# Design review: a minibinder against a cupin domain-containing protein from Halobacteria

Target, a cupin domain-containing protein from Halobacteria: MSDEPNEAREPRESHTSRIVRPADDWTGESDDGSRWKRLAQLAGGDRLGCTLEELLPGHDPLPYHYHTANEEAMYVLDGRGTLRTPAGEAEVRAGDYVSFPVGEDGAHTVENASQTPLRYLAVSTMIEPDVVVYPDEETLCVNVGAAPGRPRGEFTLRKSFSMRDGSDV

Starting binder, a 73-residue minibinder: MKKKIERRERLLVKAIAVAAEMLQELGSPESLDEILERYARRFGRIMPKGSPGERTPENIERWMARAKERIAQ

Predicted structure:
């Protein structure tokens, strides 16, 4: 029995895996070079979503939408964005925080109509089930097994409906 | 105008009922009633403007009953 050296503190399994660093790989990238890092997923979060978004000038934004179960928010780290909400359009810039509550009042989309990258944290709850509403497309989308900040996977179920006539889409 | 609001409300209730069934399919131990009640109480304000989407006990009960009708079909 010669093990006193290795009764040293067992490494906390989760400590380094719960830290995401700037040098860690991006989770995904679009054709135009805009990219995202799903911080909460990488760090083992399962109830709070947090994604670092980097949108290059002219990137096609996510469609204007709101959630029926999840609250979302954004915090701008760098650059400028054009935010559309039910109140109209507004510029957002570094240091700004925007809340997107559940329901129509939280409807939003953000685009980068500027000349430099827009970087922000997209923050959310991860409550299931959730229905996402896309008012411009007149579409409802059910997602289960996924949430804002946690991508679809093997155990995701989805179903979408047209708000125009109720048909599956 | 009223037809559009009623259609949107009907379709939203359908989508929520489907969402509750799908959560059970993925293995939630909650009953459909529990999922629908949890959802409805949290999100009664999600009904289209012009509907009685306020989170009152009466509206929650009406919304729950409608979702259960859709599930039974």

Phe161 is the most distinctive residue of this site: an aromatic side chain on a target strand, with Val131, Leu140 and Val142 among its greasy neighbors. Acidic residues lie around this patch, including Glu104, Asp105, Glu128, Asp130 and Asp168. The starting binder laid two helices over the site. Lys14, Ala15 and Val18 of helix 1 met Phe161, while Met22 and Leu26 lay further along, near Val144 and Leu157. On helix 2, Tyr39 reached Thr68, Ala69 and Pro129. Arg8 paired with Glu104, and Lys49, in the loop after helix 2, paired with Asp105. Every structure and every outcome below was computed, not measured, so whether any of these designs truly binds is unknown. Each candidate is compared with the working design of its moment.

1. The first candidate carried R8K and L12E on helix 1, and the log entry for the pair would read: binder predicted far looser than the working design. It was set aside. Arg8 had formed a salt bridge with Glu104 and rested on Met163; Leu12 had only light contact with Thr68, Val131 and Leu140. The model could not place the variant reliably, so its new contacts are unknown. A plausible reason is that L12E put a negative charge beside greasy residues, but the pair was tested together.

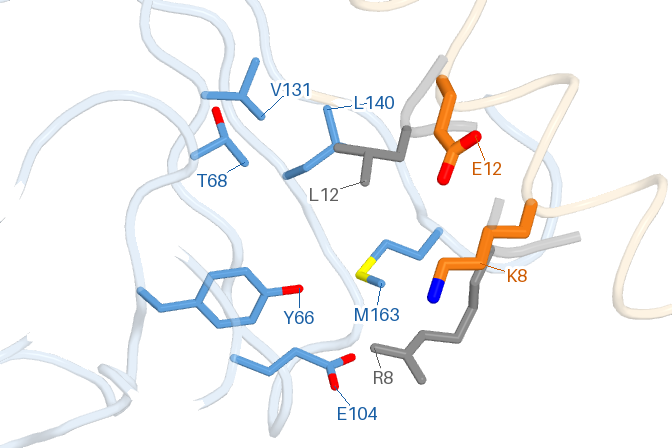
Close-up of R8K and L12E, with the old side chains gray, the new ones orange and target residues, including Glu104, Val131, Leu140 and Met163, in blue. Throughout, dashed lines are the polar contacts of just the one model drawn; the text follows the consensus of the predictions, so the two can differ.

2. Following L26E and I46H, the binder–target complex was predicted to show badly impaired binding, and the working design stayed as it was. Leu26, near the end of helix 1, had sat against the target's Val144, Phe155 and Leu157; Ile46, on helix 2, had touched Thr68. No trustworthy placement came back for either replacement. Both mutations swapped a greasy side chain for a polar one, which probably cost favorable burial, though the share of each cannot be told.

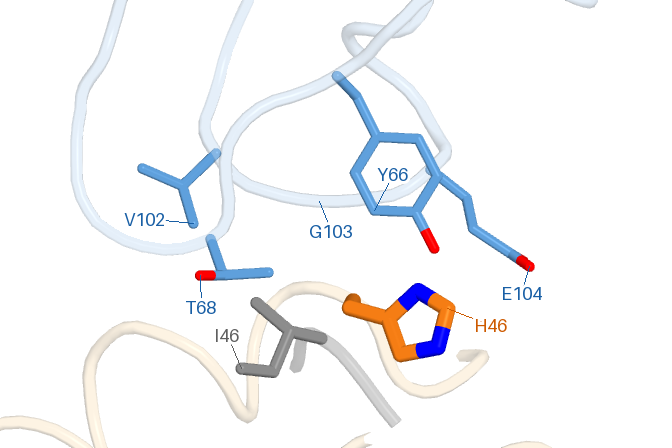
Close-up of I46H, the variant laid onto the earlier design's pose, near target residues Tyr66, Thr68, Val102, Gly103 and Glu104.

3. The effect of I46L on binding was predicted to be neutral, so the original isoleucine was kept. Ile46 had rested on Thr68, and Leu46 leaned on Val102 instead. The two side chains are equally large and equally greasy, which may be why a change of neighbor made so little difference.

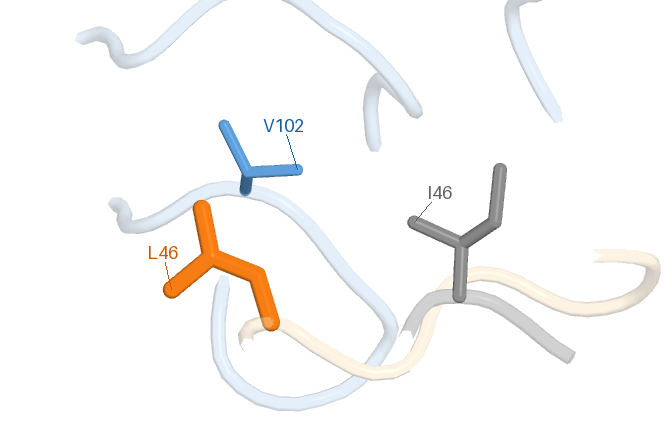
Close-up of I46L beside target residue Val102, with the old binder laid onto the new pose.

4. Our model estimated that E25D and R38A together strongly diminished binding, and the candidate was dropped. Glu25 had lain along Leu157 from helix 1, and the side chain of Arg38 had hydrogen-bonded to the backbone of Glu128 from helix 2. The variant's pose was too uncertain to read. Alanine cannot make arginine's hydrogen bond, a possible reason for the drop, but E25D came with it and neither was tested alone.

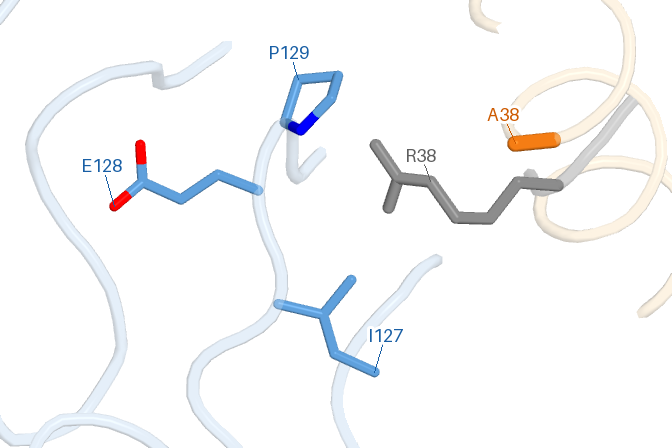
Close-up of R38A near target residues Ile127, Glu128 and Pro129.

5. For F43L, on helix 2, predicted affinity for the target was far lower than that of the working design, which was retained. The contacts explain little here: Phe43 had no lasting contact with the target, and the model gave no dependable position for Leu43. The mutation removed an aromatic ring, so the ring may matter in a way this pose did not show.

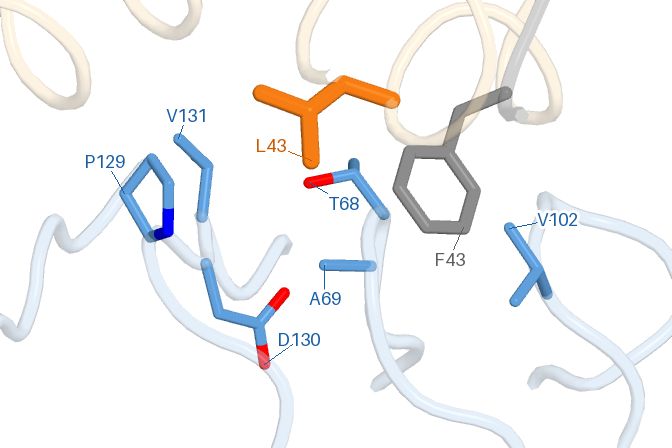
Close-up of F43L, the variant laid onto the earlier design's pose, near target residues Val102, Pro129, Asp130 and Val131.

6. R45H, also on helix 2, was evaluated for its effect on binding to the target, and the computed call was favorable; it became the working design. Arg45 had only grazed Val102, and His45 held no lasting contact of its own. Elsewhere, Phe43 gained Ile127, while Lys14 lost Phe161 and Tyr39 lost its hydrogen bond to the backbone of Val131. That balance does not account for the gain. Histidine is smaller than arginine and usually less charged, which may have eased the fit.

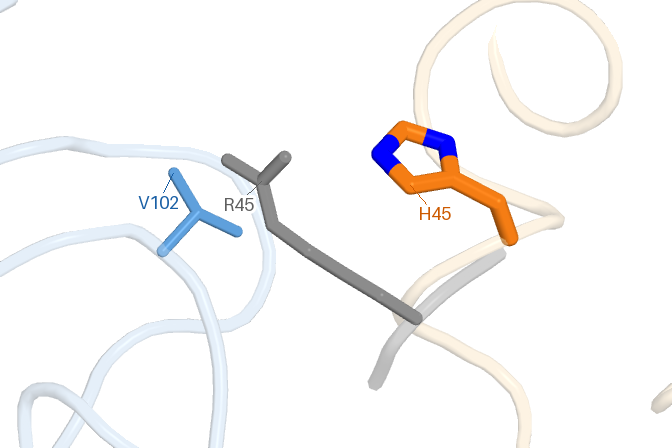
Close-up of R45H near target residue Val102.

7. R8K was then tried alone, and the log entry would read: binder predicted on par with the working design. Arginine was kept. Lys8 held the same salt bridge with Glu104 and the same contact with Met163 as Arg8 had, presumably because both side chains are long and positively charged. This hints that L12E did most of the harm in the first candidate, although the two tests started from different working designs.

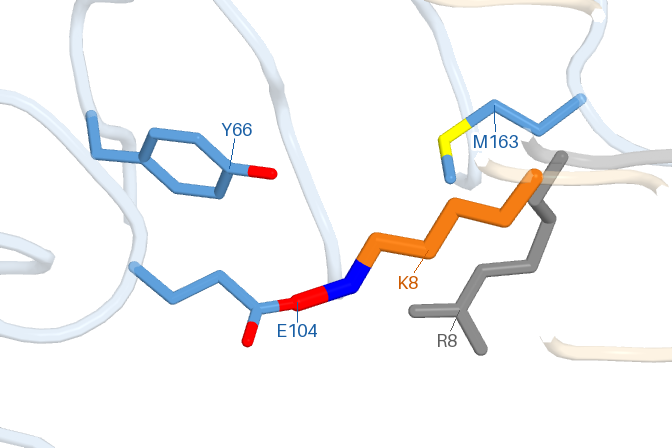
Close-up of R8K near target residues Tyr66, Glu104 and Met163.

8. Following Y39L and M47F, the binder–target complex was predicted to show improved binding, and both mutations were carried forward. Tyr39 had hydrogen-bonded to the side chain and backbone of Thr68 and touched Ala69 and Pro129; Leu39 kept only Pro129. Residue 47, in the loop, had no lasting contact before or after. The whole pose shifted, and Lys14 regained Phe161, bonded to the backbone of Gly166 and formed a salt bridge with Asp168. Ala15 lost Val131 and Phe161, and Leu11 lost Gly166. The new charge pairing may have outweighed the lost hydrogen bonds, but neither mutation can be credited alone.

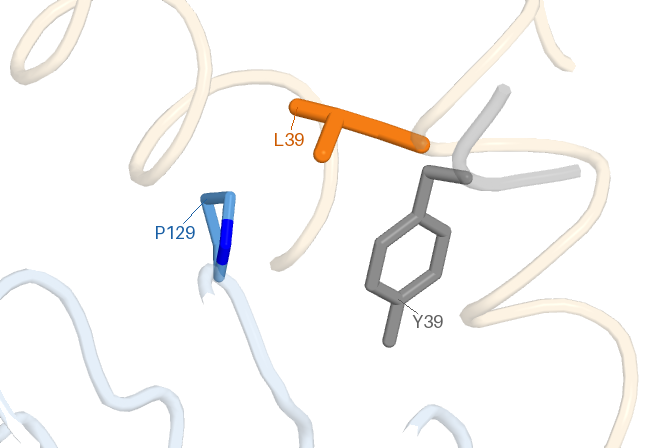
Close-up of Y39L near target residue Pro129, with the old binder laid onto the new pose.

9. The effect of F43L on binding, tested again in the new working design, was predicted to be severely detrimental, and phenylalanine stayed. This time Phe43 had clear contacts to lose, with Pro129, Asp130 and Val131. Leu43 again had no reliable placement. Leucine is greasy too, so the likelier loss is the size and flatness of the aromatic ring.

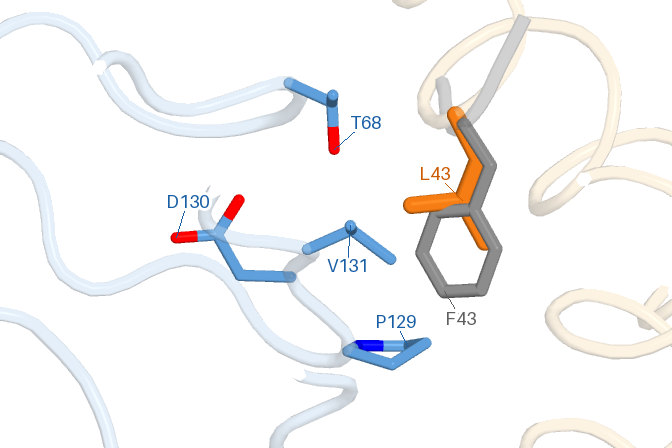
Close-up of F43L near target residues Thr68, Pro129, Asp130 and Val131.

10. Our model estimated that R38K and L39Y, the second restoring the starting tyrosine, greatly diminished binding. Neither was kept. Arg38 had brushed Glu128 and Pro129, and Leu39 had rested on Pro129; the variant's own contacts could not be read with confidence. Tyrosine is bulkier and more polar than leucine and may no longer have suited the shifted pose, but R38K changed alongside it.

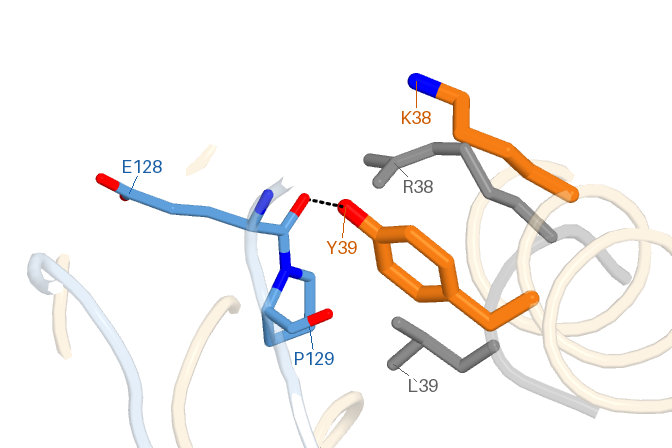
Close-up of R38K and L39Y near target residues Glu128 and Pro129.

11. For E25K with R42F, predicted affinity was lower than that of the working design, which was left unchanged. Residue 25 had no lasting contact either way. Phe42 covered the same Ala69 and Ile127 as Arg42 had, and two contacts even appeared: Leu26 with Leu157, and Arg38 with the backbone of Glu128. The contacts therefore do not explain the loss. R42F did remove a positive charge close to acidic Glu128, which may have counted.

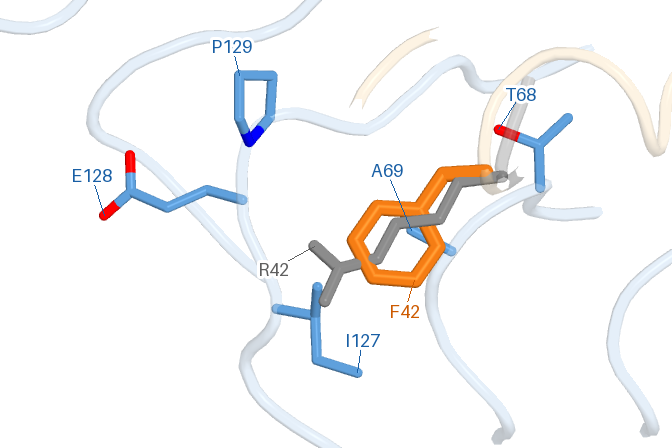
Close-up of R42F near target residues Thr68, Ala69, Ile127, Glu128 and Pro129.

12. A15L, in the middle of helix 1, was evaluated for its effect on binding to the target, and the computed call was strongly unfavorable. Alanine remained. Ala15 had lightly touched Val131 and Val142, whereas Leu15 pressed on Val131, Leu140, Val142 and Phe161. Val18, Met22 and Leu26 each gained a contact as well, while Leu11 lost Phe161. More contact did not bring a better prediction; the larger side chain perhaps crowded a tight spot.

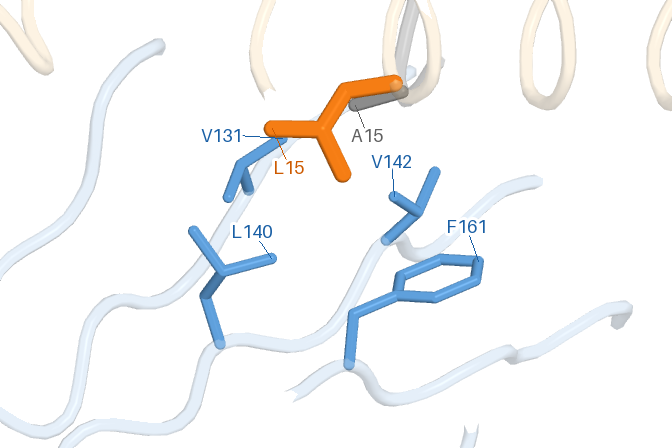
Close-up of A15L near target residues Val131, Leu140, Val142 and Phe161.

13. For I46V, the log entry would read: binder predicted far looser than the working design. Isoleucine stayed. Val46 had the same faint contacts as Ile46, with Tyr66, Thr68 and Val133, so the contacts offer no explanation for so large a drop. Valine is slightly smaller, and a less well filled space is only a guess.

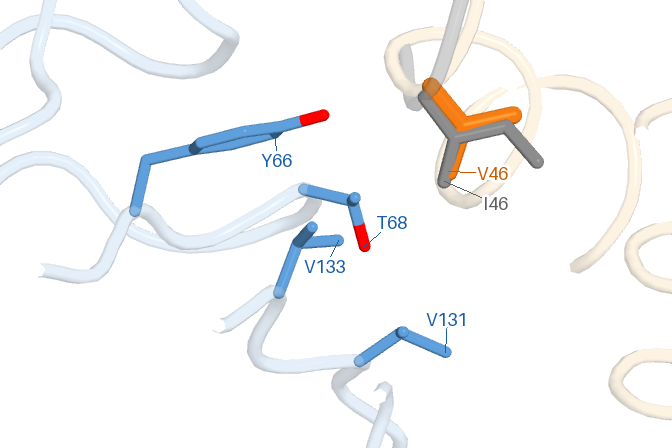
Close-up of I46V near target residues Tyr66, Thr68, Val131 and Val133.

14. Following L26R, the binder–target complex was predicted to show improved binding, and the mutation was adopted. Leu26 had only lightly met Val144 and Phe155. Arg26 rested on Phe155 and formed a salt bridge with Glu128, while the side chain of Arg42 gained a hydrogen bond to the backbone of Pro129. The likely reason is the pairing of opposite charges, which leucine could not offer.

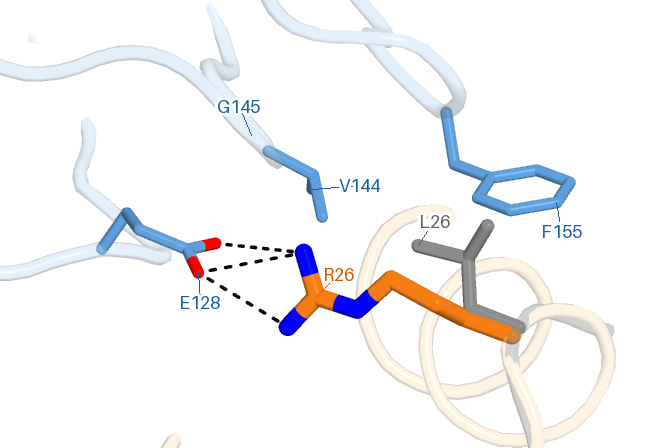
Close-up of L26R near target residues Glu128, Val144, Gly145 and Phe155.

15. The combined effect of R38I and F47M, the latter restoring the starting methionine, was predicted to be favorable, and the pair entered the working design. Arg38 had skimmed Glu128 and Pro129; Ile38 had no lasting contact, nor did residue 47 in either form. The gains lay elsewhere: Phe43 reached Val142, His45 reached Gly103, and Lys49 formed a salt bridge with Asp105. That last pairing of charges may have helped, but which mutation brought it about is unresolved.

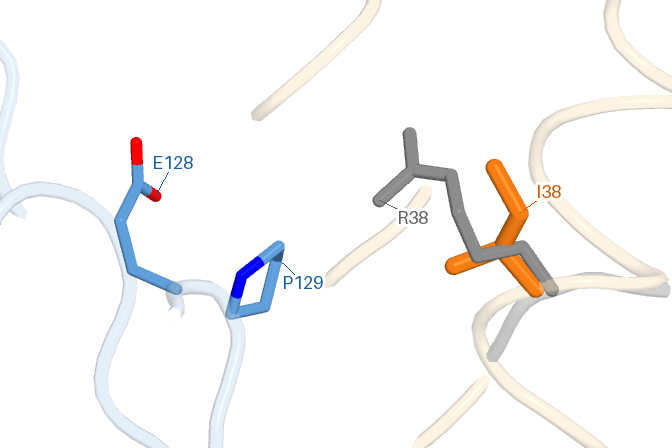
Close-up of R38I near target residues Glu128 and Pro129.

16. Our model estimated that M22L and K49E together diminished binding, and the working design stood. Met22 had covered Val144, Phe155, Thr156 and Leu157, and Leu22 kept all but Thr156. Glu49 lost the salt bridge to Asp105. Ala19 gained Pro129, but Lys14 lost its bond to the backbone of Gly166 and Phe43 lost Val142. Placing a negative charge near acidic Asp105 is the plainest likely fault, though M22L was not tested separately.

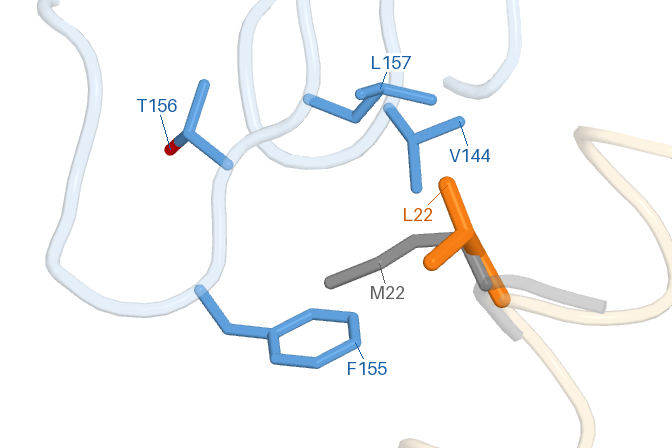
Close-up of M22L near target residues Val144, Phe155, Thr156 and Leu157.

The best design overall is therefore the one reached with R38I and F47M. It differs from the starting binder by L26R, R38I, Y39L and R45H, and its predicted binding is far better than the start's.

Final binder: MKKKIERRERLLVKAIAVAAEMLQERGSPESLDEILEILARRFGHIMPKGSPGERTPENIERWMARAKERIAQ

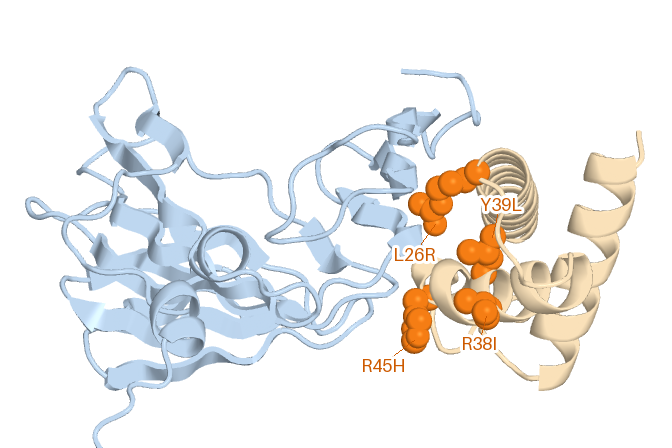
The whole final complex, with the target pale blue, the binder pale orange and the side chains that differ from the start shown as orange spheres.

What this target wants, as far as the predictions favor anything, is a greasy center held by positive charges at its edges. On helix 1, Leu11 and Met22 cover the strands, meeting Phe161 and Leu157 among others, and position 15 favors a small side chain: leucine there was predicted far worse despite added contacts. Position 43 on helix 2 most clearly asks for an aromatic ring, since leucine failed in two different working designs. Position 46 favors a full-sized greasy side chain; leucine matched isoleucine early on, but valine fell well short later.

Positive charge is favored where acidic target residues wait. Arg26 pairs with Glu128, Lys14 with Asp168 and Lys49 with Asp105, while position 8 accepted either arginine or lysine. Arginine also looks preferable to phenylalanine at 42, though E25K clouded that test. At 38 and 39, isoleucine and leucine belong to the best design, but each arrived with a change at 47, so their own worth is less certain. Histidine at 45 was favored on its own, for reasons the contacts leave open.

The predictions advise against acidic side chains facing this site: L12E, L26E and K49E all sat in losing candidates, although always with a partner mutation. They also caution against judging a mutation by how much surface it touches.